# Fitting a helical minibinder to a Flavobacterium immunity protein

A tyrosine on a loop marked one edge of this site, beside a stretch of helices where hydrophobic side chains mingled with charged ones. The target was an Immunity protein 30 domain-containing protein from Flavobacterium, and the binder was a 63-residue, two-helix miniprotein. All structures and effects on binding came from computation, with no experimental measurement.

Target sequence: MSDQIASLKKYIESNLDESGDFWEYIIRHDVIDFISNLDQKDSENFSIEILNWNENILYRLADEILFSKNEYIDKDYLYCFIFLKTYDTEYLDYLSQNLFSCFNDLNLEKIPLDFFLQMKEKIERFYIIKNGKENVNDFTRSLNDIINQKMKKI

Starting binder: MTKEERRKAEDEELFRRSYEEASDLLKRLSESESEEEYQSLYEKILEINIKKAKERFEQRRRQ

In silico complex, binder last:
């Protein structure tokens, strides 16, 4: 793990207890800037290193990856990966705010079918528990469309 | 076989394998009757996801 990536992890860890406002106005921008300034080699190392980080770090990192100006990182794949790695329902609720941006035709070839199937299972379980069955189809329509498109290619 | 044809064949095999693994574990996950069973299956799926992501990113680094 490079010294830069280790420093980012420690920065996030040392600020996990800060308020949402401090995160939104200060920490978030520092993290986005850090990710945006990684060169290609460090970006590739970052993508591998974070795969085993705890969900309490990753759920805070997901949006910052997505909003970074880094072309070397597979942002939508990592966002979906982080969602699937997350078990805590409060963290899942946080991540769901941007998850649906990943359900688009550009990701049809980039994100594997099993990720979409896993996300469907998790979304259905999570939303049935929290909101009841009546709203689940509204949240899963674009996901079902992508799954159907990928199934036709088999 | 051209480079593009080989890449397409490799992608199709990865897709098929990924679908088969996901379908079995996901069926068992959706049928789970306890939180303990759910968590156990979830952890197995997570281990597979980590392995696949590492393989994907390591292949890109070598190219």
């Amino acid at each position: 793990m490079s010294d830069q990536i280790a420093s980012l992890k420690k920065y996030i860890e040392s600020n996990l207890d800060e308020s949402g406002d401090f995160w939104e106005y200060i920490i978030r921008h520092d993290v986005i800037d850090f990710i945006s300034n990684l060169d290609q080699k460090d970006s590739e190392n970052f993508s591998i290193e974070i795969l085993n980080w705890n969900e309490n770090i990753l759920y805070r990192l997901a949006d910052e990856i997505l909003f970074s100006k880094n072309e070397y990182i597979d942002k939508d794949y990592l966002y979906c990966f982080i969602f699937l790695k997350t078990y805590d329902t409060e963290y899942l609720d946080y991540l769901s705010q941007n998850l649906f941006s990943c359900f688009n035709d550009l990701n049809l070839e980039k994100i594997p079918l099993d990720f979409f199937l896993q996300m469907k299972e998790k979304i259905e379980r999570f939303y049935i528990i929290k909101n009841g069955k009546e709203n689940v189809n509204d949240f899963t329509r674009s996901l079902n469309d992508i799954i159907n498109q990928k199934m036709k290619k088999i | 076989m051209t480079k593009e044809e080989r890449r397409k064949a490799e992608d199709e095999e990865l897709f098929r394998r990924s679908y088969e693994e996901a379908s079995d574990l996901l069926k068992r996950l959706s049928e789970s009757e306890s939180e303990e069973e759910y968590q156990s299956l979830y952890e197995k799926i997570l281990e597979i996801n980590i392995k696949k992501a590492k393989e994907r990113f390591e292949q890109r680094r070598r190219q």

Each trial edited the best design so far, called the baseline. Edited positions always belong to the binder.

## The Leu117 surface and the Ile48 edge

Trial 1 combined Tyr19 to Ala, Leu26 to Met and Ser32 to Glu. Tyr19 had rested on target Leu113, Leu117 and Met151, Leu26 lay against target Leu117 and Gln118, and Ser32 grazed target Arg125. Predicted binding worsened. Met26 extended to target Glu121 and Glu32 stayed peripheral, while Ala19 kept only target Leu113. Lost hydrophobic cover may have contributed, though the edits were not separated.

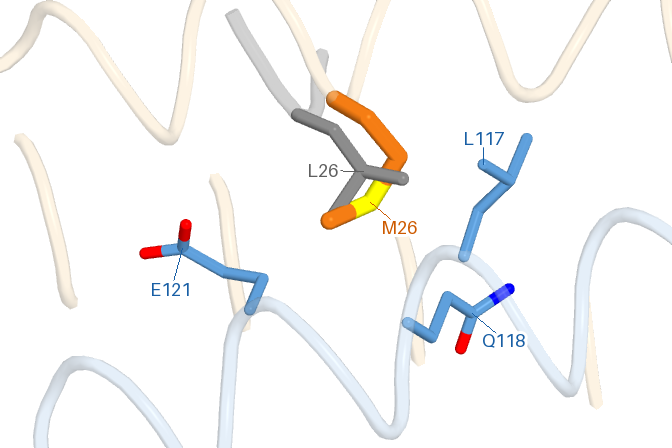
Leu26 to Met beside target Leu117, Gln118 and Glu121, with the old side chain gray, the new one orange and target residues blue. Each close-up shows one of several predicted models, with close polar atoms joined by dashes; the discussion ignores those that don't recur across predictions.

Trial 2 made Ser30 to Gly and Glu58 to Ile, at positions that only brushed target Glu121 and Ile48, respectively. After these edits, predicted affinity was far lower, and the binder could not be placed reliably. Such marginal contacts did not explain the drop. Glycine tends to weaken helices, so the binder's own fold may have suffered.

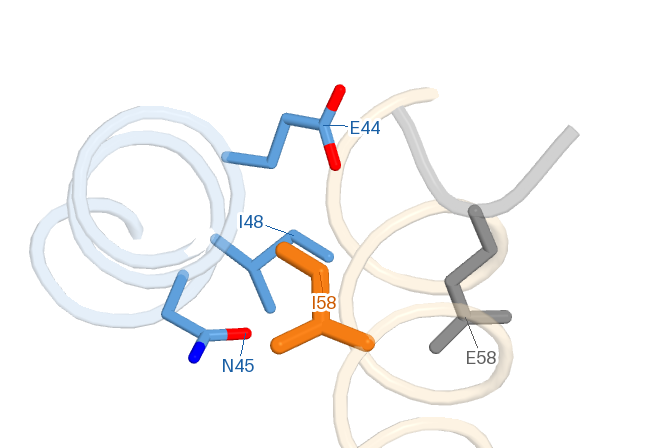
Glu58 to Ile, overlaid on the earlier pose, near target Glu44, Asn45 and Ile48.

## The Phe81 patch and the Tyr87 loop

Trial 3 brought Glu35 to Gln, Ile50 to Tyr and Ala53 to Met. Glu35 had hydrogen-bonded to target Tyr87 and formed a salt bridge with target Arg125. Ile50 sat on target Phe81, and Ala53 nestled against target Leu51, Tyr77 and Phe81. The variant was expected to bind less avidly than the baseline. Gln35 lost steady contact, Tyr50 moved to target Leu51 and Asn52, and Met53 additionally reached target Leu78 and Phe115. Binder Phe57 lost target Tyr77, suggesting that the larger side chains had crowded a snug patch.

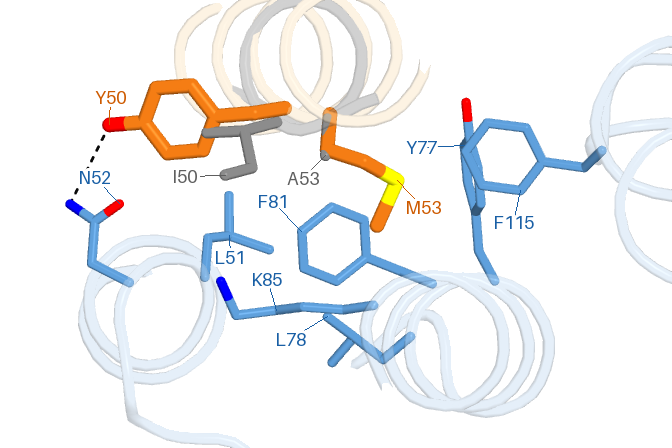
Ala53 to Met and Ile50 to Tyr among target Leu51, Asn52, Tyr77, Leu78, Phe81 and Phe115.

Trial 4 paired Glu35 to Gln with Phe15 to Val and Leu46 to Lys. Phe15 had touched target Leu113 and Ile154, and Leu46 leaned on target Lys85. Versus the baseline, the variant was predicted to bind about equally well. Val15 made no lasting contact, Lys46 stayed against target Lys85 despite their like charges, and Gln35 kept the hydrogen bond to target Tyr87. The lost salt bridge seemed dispensable, which pointed toward positions 50 and 53 in the previous trial.

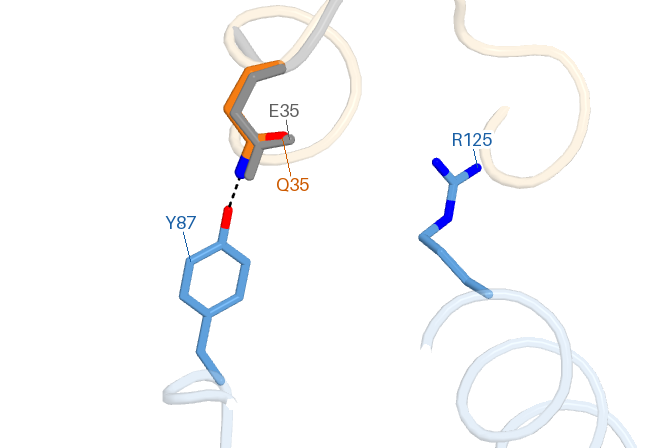
Glu35 to Gln beside target Tyr87 and Arg125.

Trial 5 comprised Tyr19 to Phe, Tyr42 to Met and Glu58 to Gln. Tyr19 and Glu58 had their original contacts, and Tyr42 lay on target Tyr87 while hydrogen-bonding to the backbone of target Leu84, Lys85 and Thr86. Modelled binding was reduced. Phe19 lost target Met151, and Gln58 remained marginal. Met42 still touched target Tyr87 but had no hydroxyl to offer the backbone, and binder Glu35, Tyr38 and Gln39 lost contacts with that tyrosine. A looser hold on the loop was a plausible cause.

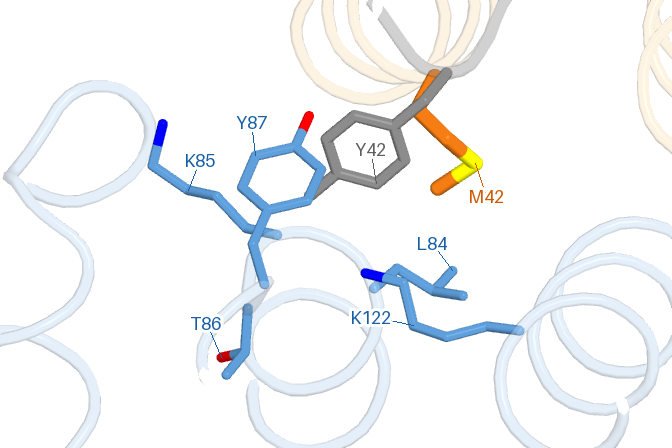
Tyr42 to Met beside target Leu84, Lys85, Thr86, Tyr87 and Lys122.

## The flanks at Glu121 and Asp74

Trial 6 introduced Tyr19 to Arg, Ser30 to Phe and Glu58 to Asn, replacing the ring on target Leu113, Leu117 and Met151 and the light contacts with target Glu121 and Ile48. Predicted binding held. Arg19 had no stable partner, Phe30 settled on target Glu121, and Asn58 stayed peripheral. The first helix apparently shifted, bringing binder Leu14 onto target Asn144 and Ile147. Tyr19 therefore seemed replaceable, at least when other contacts could compensate.

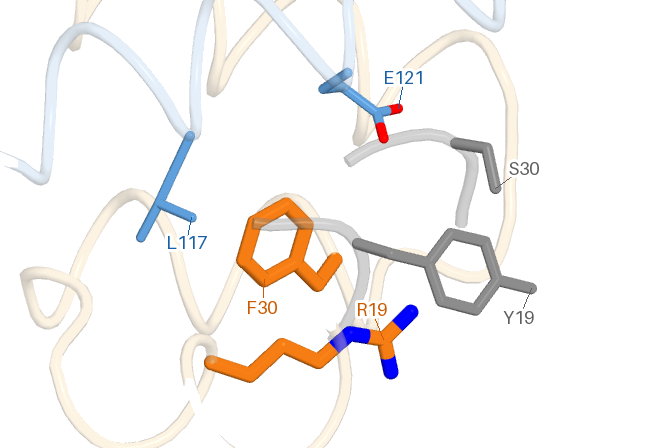
Tyr19 to Arg and Ser30 to Phe near target Leu117 and Glu121, with the old binder overlaid on the new pose.

Trial 7 made Ser30 to Ala, Gln39 to Arg and Arg56 to Lys. Ser30 had grazed target Glu121, and Gln39 touched and hydrogen-bonded to target Tyr87. Arg56 paired with target Asp74, lay on target Tyr77 and bonded to the backbone of target Lys110. After these edits, computed affinity was higher, and this became the baseline. Ala30 stayed marginal, Arg39 kept the packing without the hydrogen bond, and Lys56 retained target Asp74 and Tyr77. Binder Arg60 lost its salt bridge, so the contacts did not explain the gain. Alanine's preference for helices may have helped.

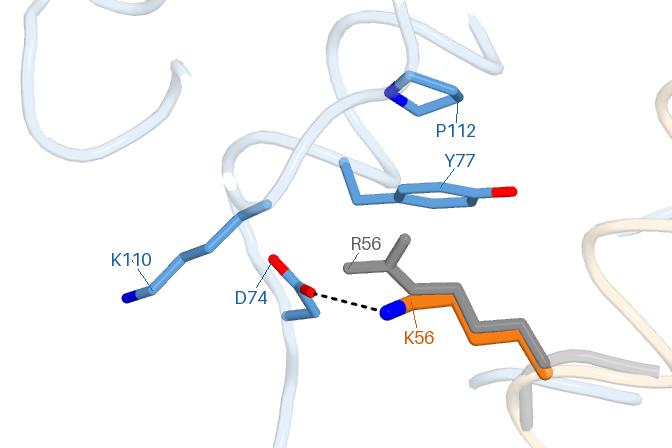
Arg56 to Lys beside target Asp74, Tyr77, Lys110 and Pro112.

## Around Asp114, Gln118 and Arg125

Trial 8 combined Tyr38 to Phe, Lys44 to Gln and Asn49 to Gln. Tyr38 had lain against target Tyr87 and Arg125, and Lys44 had no regular partner. Asn49 touched target Phe81 and Phe115 and hydrogen-bonded to target Gln118. The variant was predicted to bind more avidly, and all three edits were kept. Phe38 packed against target Glu121, Arg125 and Phe126, binder Ser32 gained hydrogen bonds to target Arg125, and Gln44 stayed unengaged. Gln49 touched target Leu84 and Phe115 and bonded to both target Asp114 and Gln118. Its extra methylene probably let the amide span them, although no edit could be credited alone.

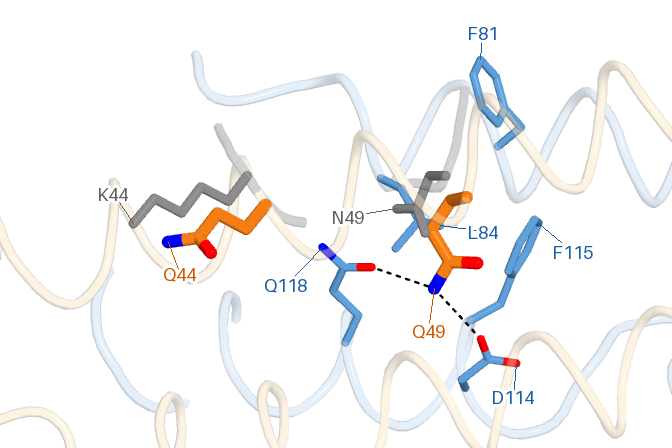
Asn49 to Gln and Lys44 to Gln, with target Phe81, Leu84, Asp114, Phe115 and Gln118.

Trial 9 changed two of those residues through Phe38 to Trp and Gln49 to Met, replacing the ring by target Arg125 and the amide between target Asp114 and Gln118. Versus the baseline, it was predicted to bind far worse. Trp38 shifted to target Lys122 and Arg125, leaving target Glu121 and Phe126. Met49 lay against target Asp114, Phe115 and Gln118 without hydrogen bonds. Covering polar groups without satisfying them was likely costly, and the larger ring may have added to that.

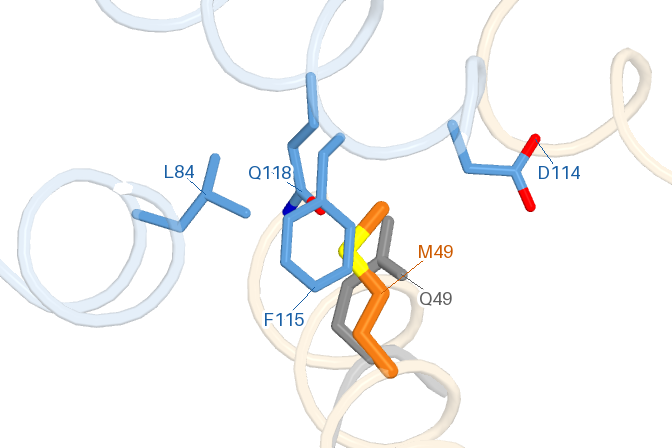
Gln49 to Met among target Leu84, Asp114, Phe115 and Gln118.

Trial 10 made Leu46 to Trp and Arg60 to Ile. Leu46 had rested on target Leu84 and Lys85, while Arg60 skimmed target Glu44 and Asp74. Modelled binding was sharply reduced. Trp46 added target Phe81, but binder Tyr42 lost its backbone bond to target Gln118 and the first helix's contacts shifted. Ile60 only grazed target Glu44. Since flexible lysine had been tolerated at position 46, the rigid indole may have been too bulky. Losing a positive charge near acidic residues could also have mattered.

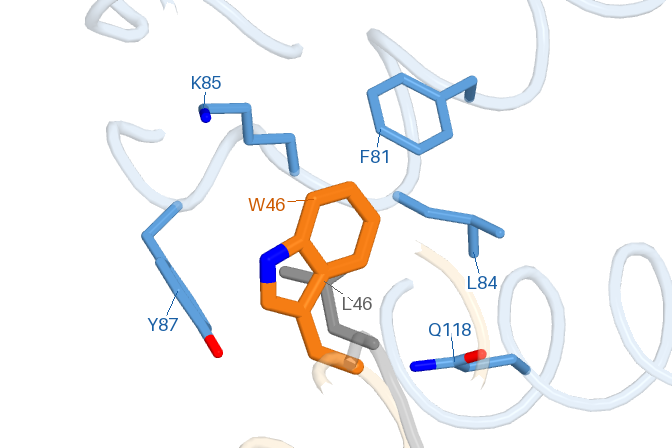
Leu46 to Trp beside target Phe81, Leu84, Lys85, Tyr87 and Gln118.

Trial 11 brought Leu29 to Glu, Phe38 to Tyr and Gln49 to Trp. Leu29 and Phe38 had both touched target Glu121, and Gln49 bridged target Asp114 and Gln118. Predicted binding worsened greatly, and no trustworthy pose emerged. Charge repulsion between Glu29 and target Glu121, or an indole forced into the amide's space, could each have been responsible.

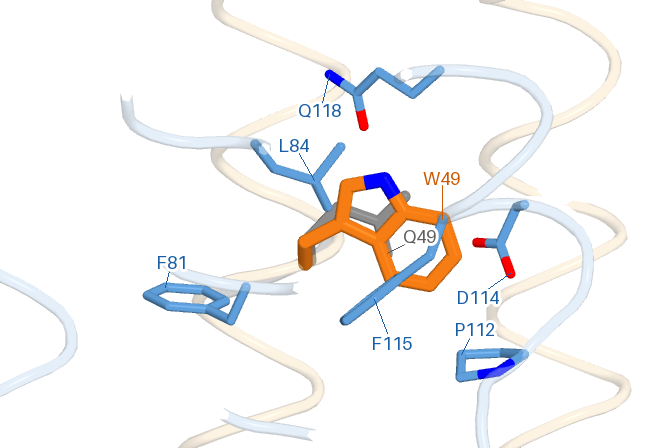
Gln49 to Trp, overlaid on the earlier pose, among target Phe81, Leu84, Asp114, Phe115 and Gln118.

Trial 12 joined Phe38 to Tyr with Tyr42 to Arg and Lys52 to Tyr. Phe38 sat by target Glu121, Arg125 and Phe126, and Tyr42 engaged target Leu84, Tyr87, Gln118 and Lys122. Lys52 paired with target Asp114 and touched target Phe115. After these edits, predicted affinity was about the same. Tyr38 hydrogen-bonded to target Glu121, and Tyr52 only brushed target Tyr77. Arg42 kept target Tyr87, bonded to target Gln118 and formed a salt bridge with target Glu121, though it sat close to the like charge of target Lys122. Unlike methionine, arginine offered replacement polar contacts, which may explain its tolerance here.

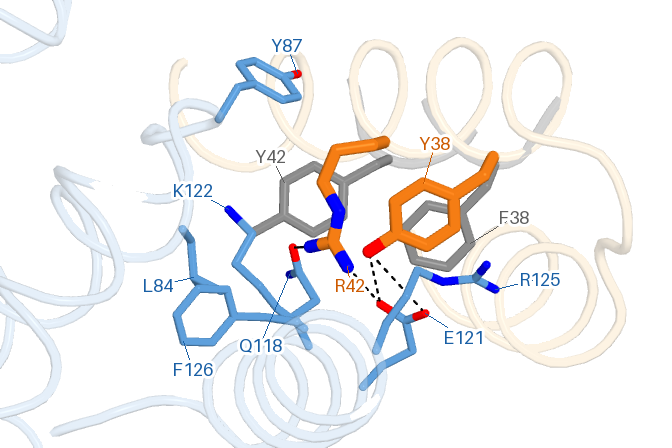
Tyr42 to Arg and Phe38 to Tyr among target Tyr87, Gln118, Glu121, Lys122 and Arg125.

Trial 13 paired Lys52 to Tyr with Ala22 to Ser. Lys52 still held its salt bridge to target Asp114, which Ala22 lightly touched. The variant was expected to bind more avidly and became the baseline. Ser22 stayed marginal, Tyr52 had no consistent partner, and binder Tyr19 regained target Leu117. The contacts offered little explanation, but the salt bridge was apparently unnecessary.

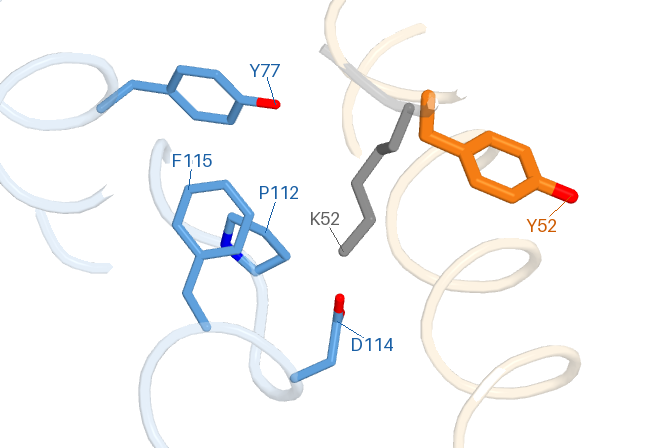
Lys52 to Tyr near target Tyr77, Pro112, Asp114 and Phe115.

## The first helix and the tip of the second

Trial 14 comprised Leu26 to Gln, Leu29 to Glu and Arg61 to Tyr. Leu26 had covered target Asp114, Leu117 and Gln118, and Leu29 touched target Glu121. Arg61 lay on target Glu44 and Ile48 and bonded to target Asn45. Versus the baseline, the variant was predicted to bind far worse. Gln26 traded its packing for a hydrogen bond to target Gln118, and Glu29 left target Glu121. Tyr61 kept its packing and bonded to target Ser47 instead. Making the first helix's hydrophobic face polar seemed the likelier problem.

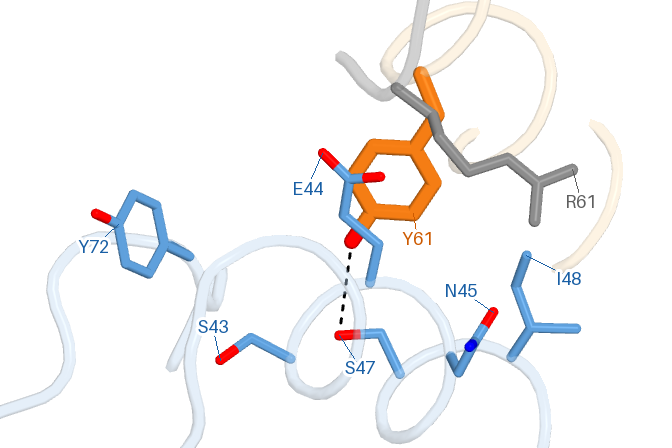
Arg61 to Tyr beside target Glu44, Asn45, Ser47 and Ile48.

Trial 15 made Leu26 to Phe and Glu43 to Asp. Leu26 had those same neighbors, and Glu43 hydrogen-bonded to target Tyr87. Modelled binding was essentially unchanged. Both replacements preserved their contacts, although binder Gln49 lost a hydrogen bond to target Asp114. Position 26 seemed to have room for a ring without profiting from it.

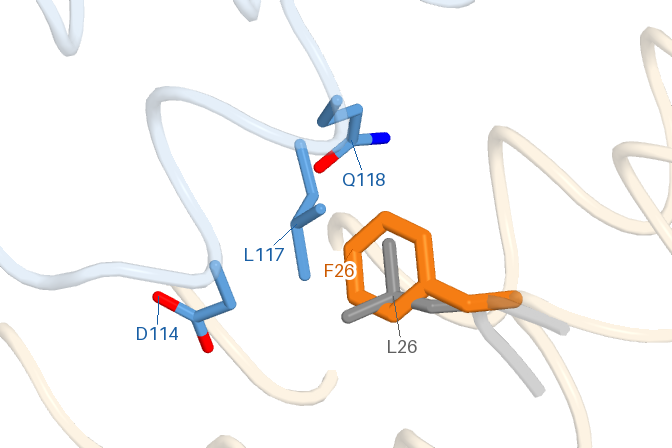
Leu26 to Phe against target Asp114, Leu117 and Gln118.

Trial 16 combined Phe15 to Glu, Tyr19 to Gln and Glu35 to Lys. Phe15 had rested on target Tyr77, Lys110 and Pro112, Tyr19 covered target Leu113, Leu117 and Ile154, and Glu35 grazed target Arg125 and Ile129. Predicted binding worsened severely, leaving no dependable pose. Each ring had been replaced before without a net penalty, so losing both may have been too much. Lys35 may also have been repelled by target Arg125.

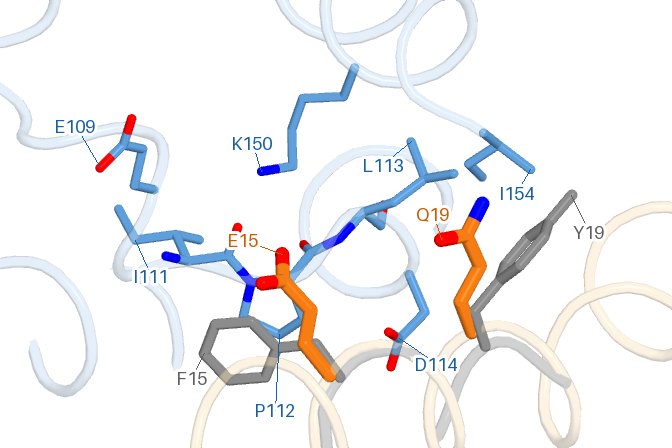
Phe15 to Glu and Tyr19 to Gln, overlaid on the earlier pose, near target Glu109, Pro112, Leu113, Asp114 and Ile154.

## What this target wants

The best design came from trial 13 and carried Ala22 to Ser, Ser30 to Ala, Tyr38 to Phe, Gln39 to Arg, Lys44 to Gln, Asn49 to Gln, Lys52 to Tyr and Arg56 to Lys. It was predicted to bind far better than the start, with a confidently modelled interface.

Final binder: MTKEERRKAEDEELFRRSYEESSDLLKRLAESESEEEFRSLYEQILEIQIKYAKEKFEQRRRQ

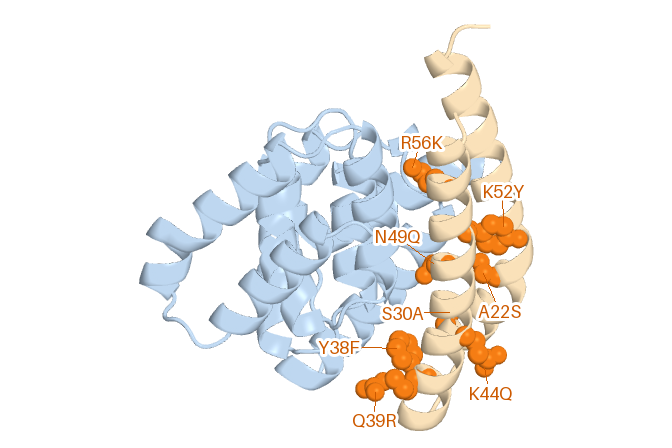
The whole final complex, with the target pale blue, the binder pale orange and side chains that differ from the start as orange spheres.

At the center, the predictions favored glutamine at binder position 49, bridging target Asp114 and Gln118. Position 42 suited a large hydrogen-bonding side chain beside target Tyr87, preferably tyrosine, and position 38 suited phenylalanine, or possibly tyrosine, against target Arg125. Binder Leu46, Ile50 and Ala53 provided compact packing, while Phe57, never edited, covered target Ile48, Leu51, Tyr77 and Leu78.

At the edges, the predictions favored a positive residue at binder position 56 facing target Asp74, and a largely hydrophobic first helix, with rings at 15 and 19, leucine or phenylalanine at 26, and leucine at 29. Because edits came in groups, the cautions were inferences. The predictions disfavored extra bulk at binder positions 46, 50 and 53, tryptophan at 38, a hydrophobic residue at 49, glycine at 30, an acid facing target Glu121, and removing both of the first helix's contact rings at once.